# Fitting a helical minibinder to a hydrophobic patch with a polar rim

A binder that covers hydrophobic side chains must also accommodate the polar groups around them, which give up their water as the two surfaces meet. The UPF0102 protein EQM14_07320, from Bacillota, posed this problem with a patch of leucine, proline and aromatic residues bordered by glutamine, arginine and exposed backbone.

Target sequence: MNNGLGPLGETYAAEYLRKQGFQILERNYRSRFGEIDIIAENGQYIVFAEVKTRRASSLAEPEEAVTPGKQKKIAKTALLYLQKHPTRLQPRFDVIGIVAAGTGSAVQSLRHVKDAFSYPSYY

Starting binder, 67 residues: MKTKRELIEELVEELKGLKPSLKEAYKAAKESAKENFGKSFDPKSEKDKSFVFQLFISLVARGNVRQ

The starting binder approached mainly through its third helix. Its Phe53, Phe56, Ile57, Val60 and Ala61 together covered the target's Leu79, Leu82, Pro91 and Phe93, along with part of the loop running from Ser118 to Tyr123. At the rim, the binder's Gln54 and Ser58 hydrogen-bonded to the target's Gln90.

All structures and changes in binding described here came from computation, and none was measured in the laboratory. Each step made one substitution in the template, the best design up to that point.

## 1. Gln67→Ser

Evaluated with Gln67→Ser, the binder was predicted to bind about as strongly as the template. Gln67, its C-terminal residue, had hydrogen-bonded to the target's Gln83, which the shorter serine only grazed. A bond made by a mobile chain end in competition with water was probably worth little. The template kept glutamine.

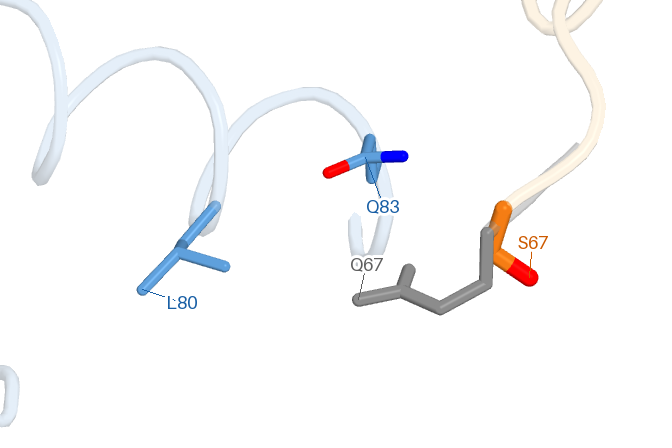
Gln67→Ser beside the target's Leu80 and Gln83, with the old side chain gray, the new one orange and target residues blue, as in all the close-ups. Throughout, dashed lines are the polar contacts of just the one model drawn; the discussion ignores those that don't recur across predictions.

## 2. Leu22→Tyr

When the binder was edited by Leu22→Tyr, it was expected to bind the target more strongly. Leu22, in the second helix, had only brushed the target's Gln83 and Tyr123. Tyrosine packed against Leu79 and Gln83 and hydrogen-bonded to the latter, although the binder's Phe56 lost its contact with the target's Tyr123. A ring tipped with a hydroxyl apparently suited this boundary between nonpolar and polar surface. The variant became the template.

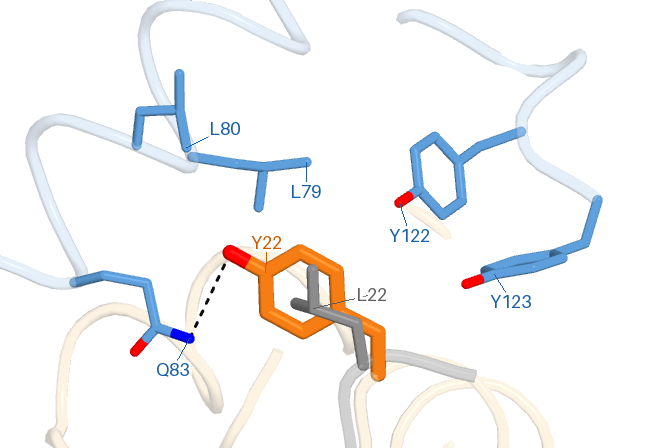
Leu22→Tyr with the target's Leu79, Leu80, Gln83, Tyr122 and Tyr123.

## 3. Lys4→Arg

The binder bearing Lys4→Arg was predicted to stick to the target less well than the template. Lys4, in the first helix, had made no lasting contact, and arginine just reached the target's Asp115 and Ser118 without forming a salt bridge. The binder's Ser50 gained packing on the target's Tyr119, but its Phe53 lost the target's Phe93. That loss of aromatic contact may have outweighed the peripheral gains, and lysine stayed.

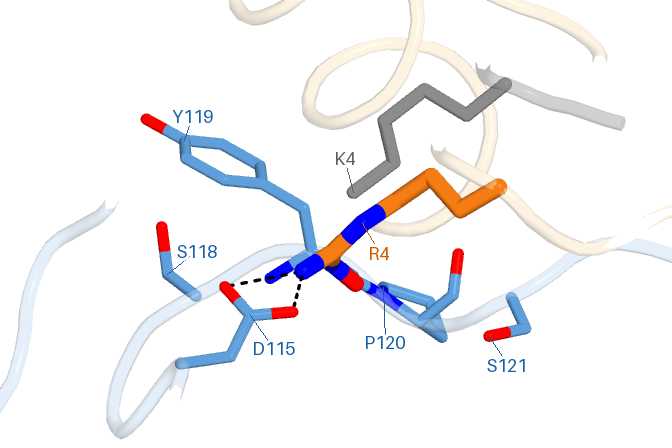
Lys4→Arg near the target's Asp115 and Ser118 to Ser121, with the old binder laid onto the new pose.

## 4. Ala61→Lys

Ala61→Lys gave a binder computed to bind far more weakly than the template. Ala61, in the third helix, had rested against the target's Leu82 and Pro91 while forming a backbone-to-backbone hydrogen bond with Thr87. The lysine variant could not be placed reliably. So close an approach probably left no room for a long, charged side chain, and the substitution was dropped.

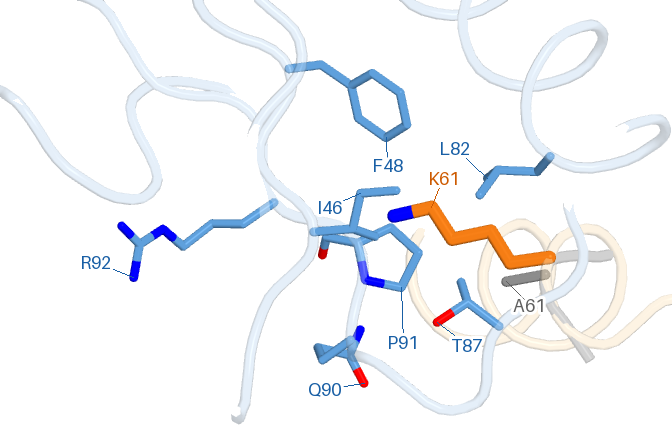
Ala61→Lys among the target's Leu82, Thr87, Gln90, Pro91 and Arg92, with the variant laid onto the earlier design's pose.

## 5. Val65→Thr

Edited by Val65→Thr, the binder was expected to bind much less strongly. Val65, in the C-terminal loop, had made a backbone hydrogen bond to the target's Gln83, and with threonine no dependable binding geometry emerged. Threonine has nearly the same shape and can offer the same backbone bond, so the contacts did not explain the result. Valine was retained.

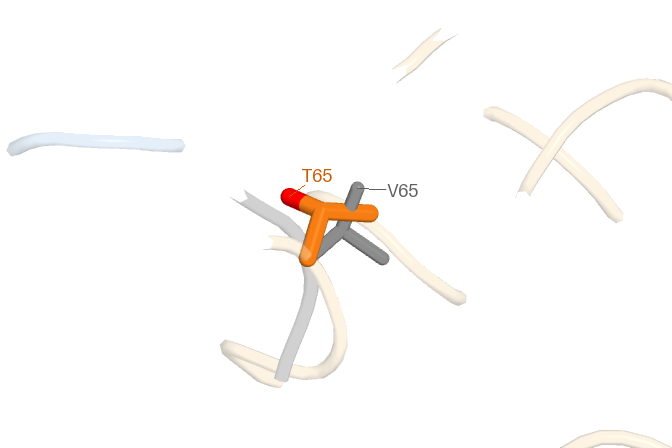
Val65→Thr, with no target residue close enough to be drawn.

## 6. Arg62→Ser

The binder carrying Arg62→Ser was predicted to hold the target less well than the template. Arg62, late in the third helix, had packed against the target's Arg88 despite their like charges, whereas serine made only glancing contact with Pro86 and Thr87. Arginines can associate through their flat guanidinium groups and aliphatic stems, and this packing may have been worth more than the repulsion cost. Arginine remained.

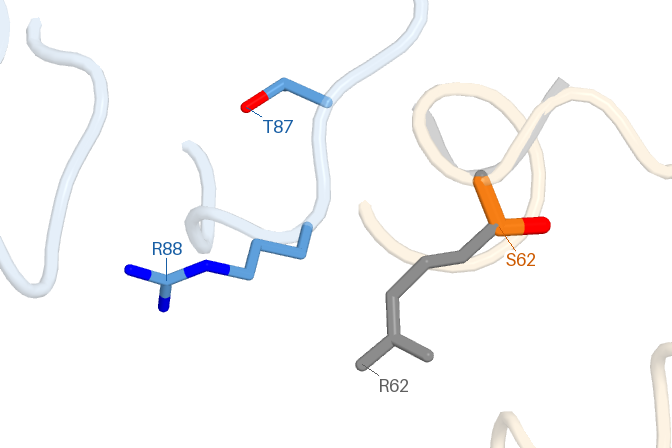
Arg62→Ser beside the target's Thr87 and Arg88.

## 7. Glu9→Arg

With Glu9→Arg, modelled binding was far weaker than the template's. Glu9, in the first helix, had formed a salt bridge with the target's Arg88; its replacement found no stable partner. The binder's Glu46 gained packing and a hydrogen bond with the target's Tyr119, evidently too little to compensate. The likely cause was the loss of an acid from a spot where target and binder each already placed an arginine. Glutamate was kept.

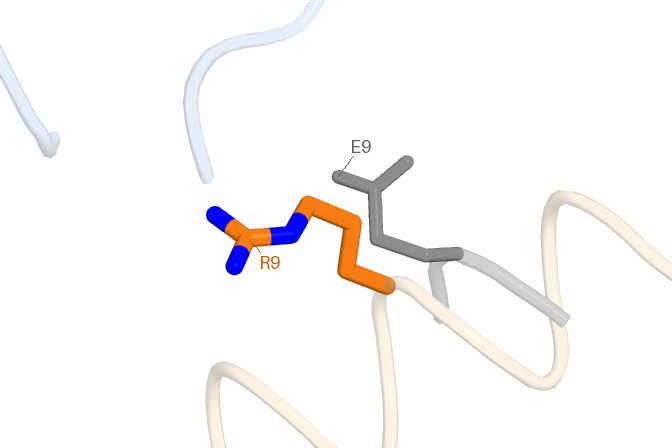
Glu9→Arg, with the old binder laid onto the new pose and no target residue close enough to be drawn.

## 8. Lys23→Val

Once edited by Lys23→Val, the binder was expected to bind far less strongly. Lys23, in the second helix, had lightly touched the target's Tyr123, and valine made no persistent contact. The whole binder shifted. Its first helix picked up contacts with the target's Pro68, Lys72 and Pro120, while its Phe53 left the target's Phe93 and Tyr119. The small local change did not account for this, although a β-branched residue may have unsettled the helix. The template was unchanged.

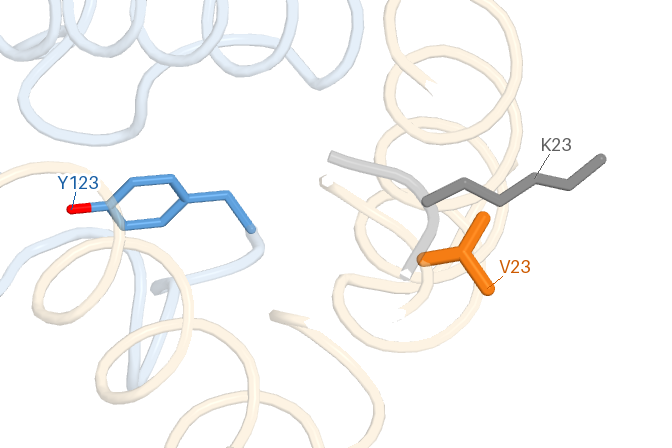
Lys23→Val next to the target's Tyr123.

## 9. Lys23→Ile

The binder bearing Lys23→Ile was predicted to stick much worse than the template. In place of lysine's faint contact with the target's Tyr123, there was no trustworthy arrangement to examine. Isoleucine, like valine, is β-branched and nonpolar, so both results suggested that this position needed a polar or more helix-friendly residue for the binder's own structure. Lysine again stayed.

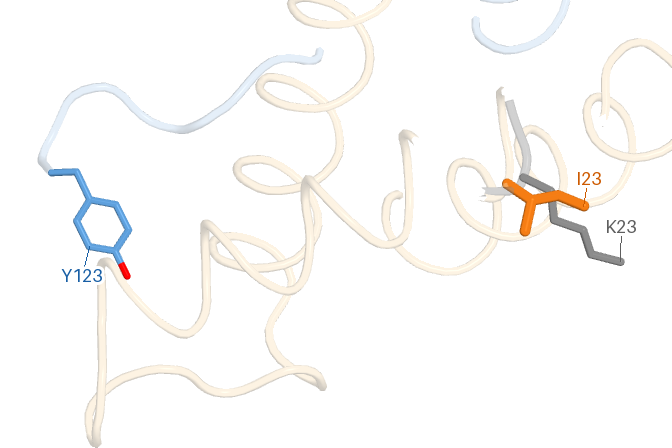
Lys23→Ile next to the target's Tyr123.

## 10. Ser50→Asp

Evaluated with Ser50→Asp, the binder was computed to bind far more weakly. Ser50, early in the third helix, had lain just within reach of the target's Ser118 and Pro120. The aspartate variant's placement was too uncertain to interpret. One possibility was that a carboxylate would lose water against this loop without gaining a positive partner. The substitution was not adopted.

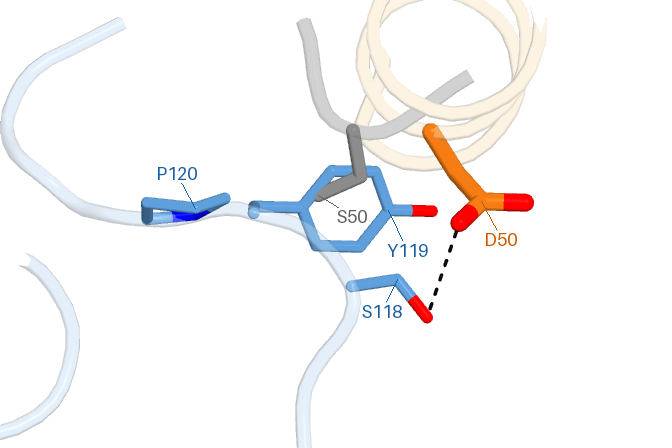
Ser50→Asp facing the target's Ser118, Tyr119 and Pro120.

## 11. Arg62→Asp

When Arg62→Asp was introduced, the binder was expected to bind less strongly. Charge alone would have favored an acid beside the target's Arg88, but aspartate only skimmed Pro86, Thr87 and Arg88, and the packing made by arginine disappeared. Together with the serine result, this suggested that reach mattered more here than the sign of the charge. The template kept arginine.

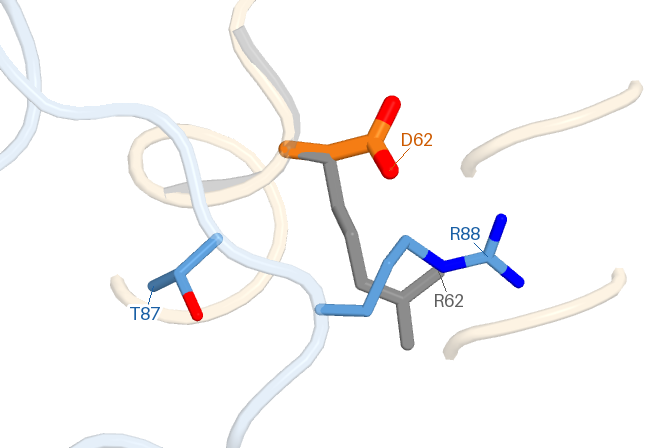
Arg62→Asp beside the target's Thr87 and Arg88.

## 12. Val65→Trp

The binder carrying Val65→Trp was predicted to adhere far worse than the template. The backbone hydrogen bond to the target's Gln83 gave way to a marginal contact, the binder changed position, and its Arg62 moved away from the target's Arg88. Bulk alone could not explain this position's sensitivity, since threonine had also fared badly. Valine may have helped to set the conformation of the loop, and it was retained.

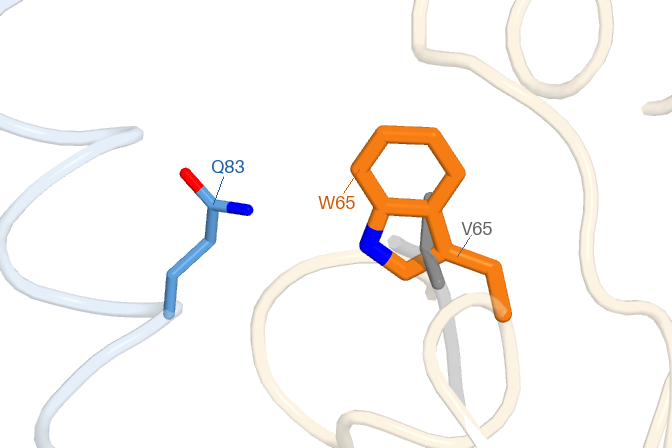
Val65→Trp near the target's Gln83.

## 13. Leu18→Lys

Leu18→Lys produced a binder predicted to bind more strongly than the template. Neither residue, in the loop between the first two helices, made a sustained contact with the target, so the interface offered no explanation. Lysine may simply have suited the loop better, if that position faced water. The variant became the template.

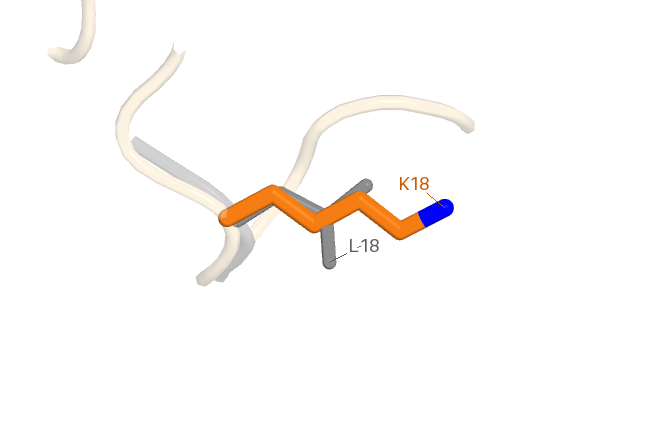
Leu18→Lys, with no target residue close enough to be drawn.

## 14. Phe53→Arg

Edited by Phe53→Arg, the binder was expected to bind less strongly. Phe53, in the third helix, had packed on the target's Phe93 and Tyr119. Arginine lost Phe93 and instead lay along Tyr119, Pro120 and Ser121, hydrogen-bonding to the backbone of Tyr119. The binder's Phe56 and Ala61 also gained packing on the target's Tyr119 and Pro91, respectively. These additions apparently could not replace an aromatic ring in the hydrophobic patch, and phenylalanine stayed.

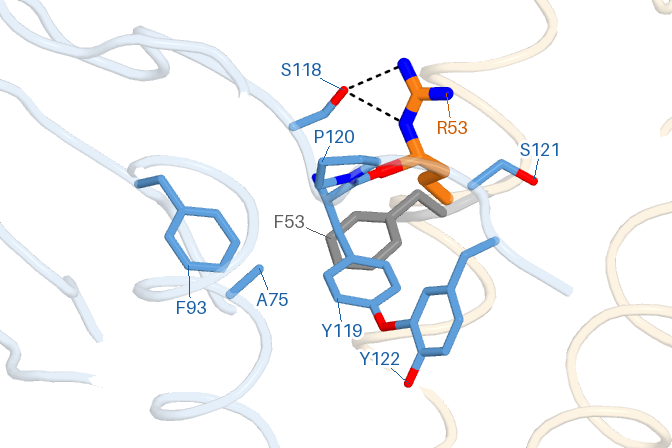
Phe53→Arg with the target's Ala75, Phe93 and Ser118 to Tyr122.

## 15. Ser58→Trp

The binder bearing Ser58→Trp was predicted to stick far better than the template. Ser58, in the third helix, had hydrogen-bonded to the target's Gln90. Tryptophan packed across Leu89, Gln90 and Pro91 and hydrogen-bonded to the backbone at Arg88 and Leu89. Elsewhere, the binder's Tyr26 gained the target's Tyr122 and its Phe53 gained the target's Ala75, while its Ser50 lost a hydrogen bond to the target's Ser118.

The indole probably suited this rim because it combines a broad nonpolar face with an NH donor, allowing it to cover surface while satisfying backbone oxygen. The variant became the template.

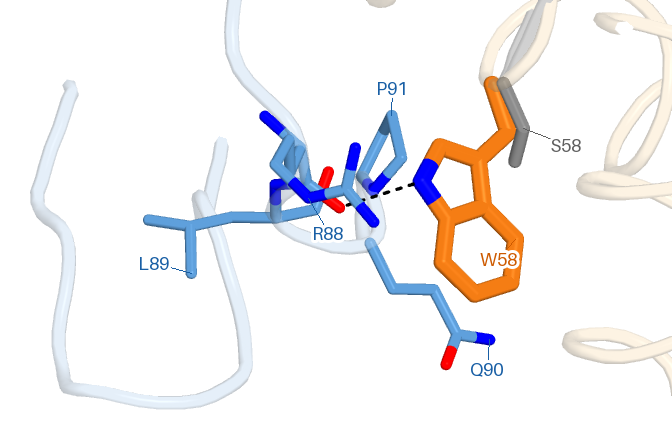
Ser58→Trp against the target's Arg88, Leu89, Gln90 and Pro91.

## 16. Ala61→Ser

With Ala61→Ser, computed binding was weaker than the template's. Serine preserved alanine's packing on the target's Leu82 and its backbone bond with Thr87, and added another hydrogen bond to the Thr87 backbone. The binder's Ser50 and Gln54 gained bonds to the target's Ser118, but its Phe56 lost the target's Tyr122. The new bonds may not have repaid that loss and the cost of dehydrating a hydroxyl. As with lysine, the position seemed to prefer something small and nonpolar, and alanine remained.

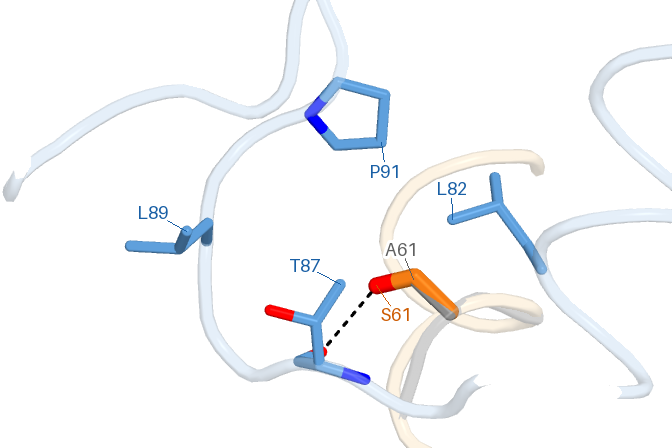
Ala61→Ser among the target's Leu82, Thr87, Leu89 and Pro91.

## 17. Trp58→Ala

When the binder was edited by Trp58→Ala, it was expected to bind less strongly. Alanine scarcely reached the target's Gln90 and Pro91, giving up tryptophan's packing and its bonds to the target backbone. The binder's Tyr26, Lys49 and Phe53 lost the target's Tyr122, Pro120 and Ala75, respectively, though its Phe53 and Gln54 found new contacts with the target's Ser118 and Gln90. Alanine favors helices, so the result suggested that tryptophan's advantage over serine lay chiefly in the indole's contacts. Tryptophan was kept.

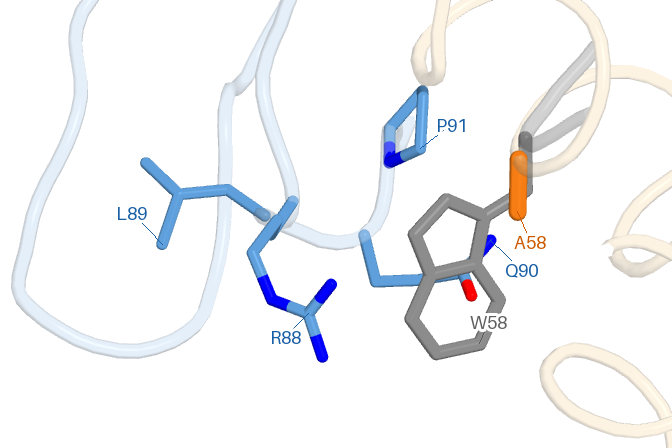
Trp58→Ala against the target's Arg88, Leu89, Gln90 and Pro91.

## 18. Ile57→Leu

The binder bearing Ile57→Leu was predicted to hold the target less well than the template. Both isomers packed from the third helix onto the target's Leu79, Leu82, Pro91 and Phe93. With leucine, however, the binder's Tyr26, Phe53 and Phe56 all lost the target's Tyr122, while its Tyr22 and Phe56 gained the target's Tyr123 and its Ser50 bonded to the target's Ser118. The different branching may have altered how the helix sat, disturbing the aromatic cluster nearby. Isoleucine stayed.

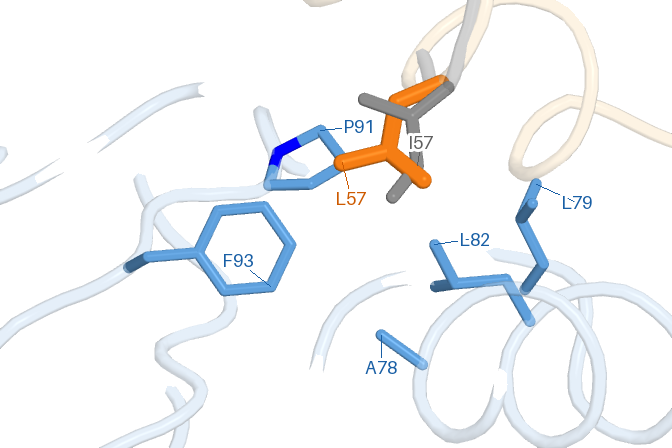
Ile57→Leu among the target's Ala78, Leu79, Leu82, Pro91 and Phe93.

## The resulting complex

The best design carried Leu18→Lys, Leu22→Tyr and Ser58→Trp. It was predicted to bind far more strongly than the starting binder, and its interface was modelled with confidence.

Final binder: MKTKRELIEELVEELKGKKPSYKEAYKAAKESAKENFGKSFDPKSEKDKSFVFQLFIWLVARGNVRQ

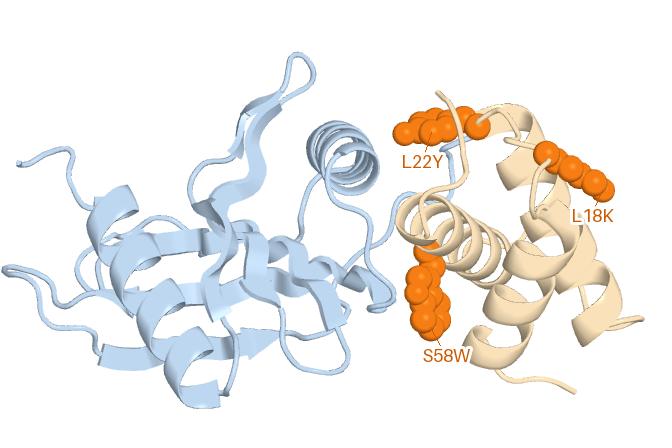
The whole final complex, with the target pale blue, the binder pale orange and the side chains that differ from the start shown as orange spheres.

## What the site asked of a binder

The predictions favored a closely fitted hydrophobic center on the binder's third helix: aromatic Phe53 against the target's Phe93 and Tyr119, β-branched Ile57 amid its Leu79, Leu82, Pro91 and Phe93, and small Ala61 where the backbones met. The binder's Tyr26, Phe56 and Val60 extended this surface over the target's Tyr122, Tyr123 and Leu79, but were never varied.

At the rim, the predictions favored aromatic residues that could also form hydrogen bonds, above all the binder's Trp58 along the target's Arg88 to Pro91, and also its Tyr22 at the target's Leu79 and Gln83. The target's Arg88 was best met by the binder's acidic Glu9 together with the long side chain of its Arg62. Lysine at binder positions 4, 18 and 23 and valine at 65 were preferred to the alternatives tried, for less certain reasons.

The changes to avoid in the binder, on these predictions, were charged or polar replacements at 53 and 61, leucine at 57, an acid at 50, charge reversal at 9, β-branched residues at 23 and short side chains at 58 or 62. Extra hydrogen bonds did not make up for lost packing, and were favored when they came with it.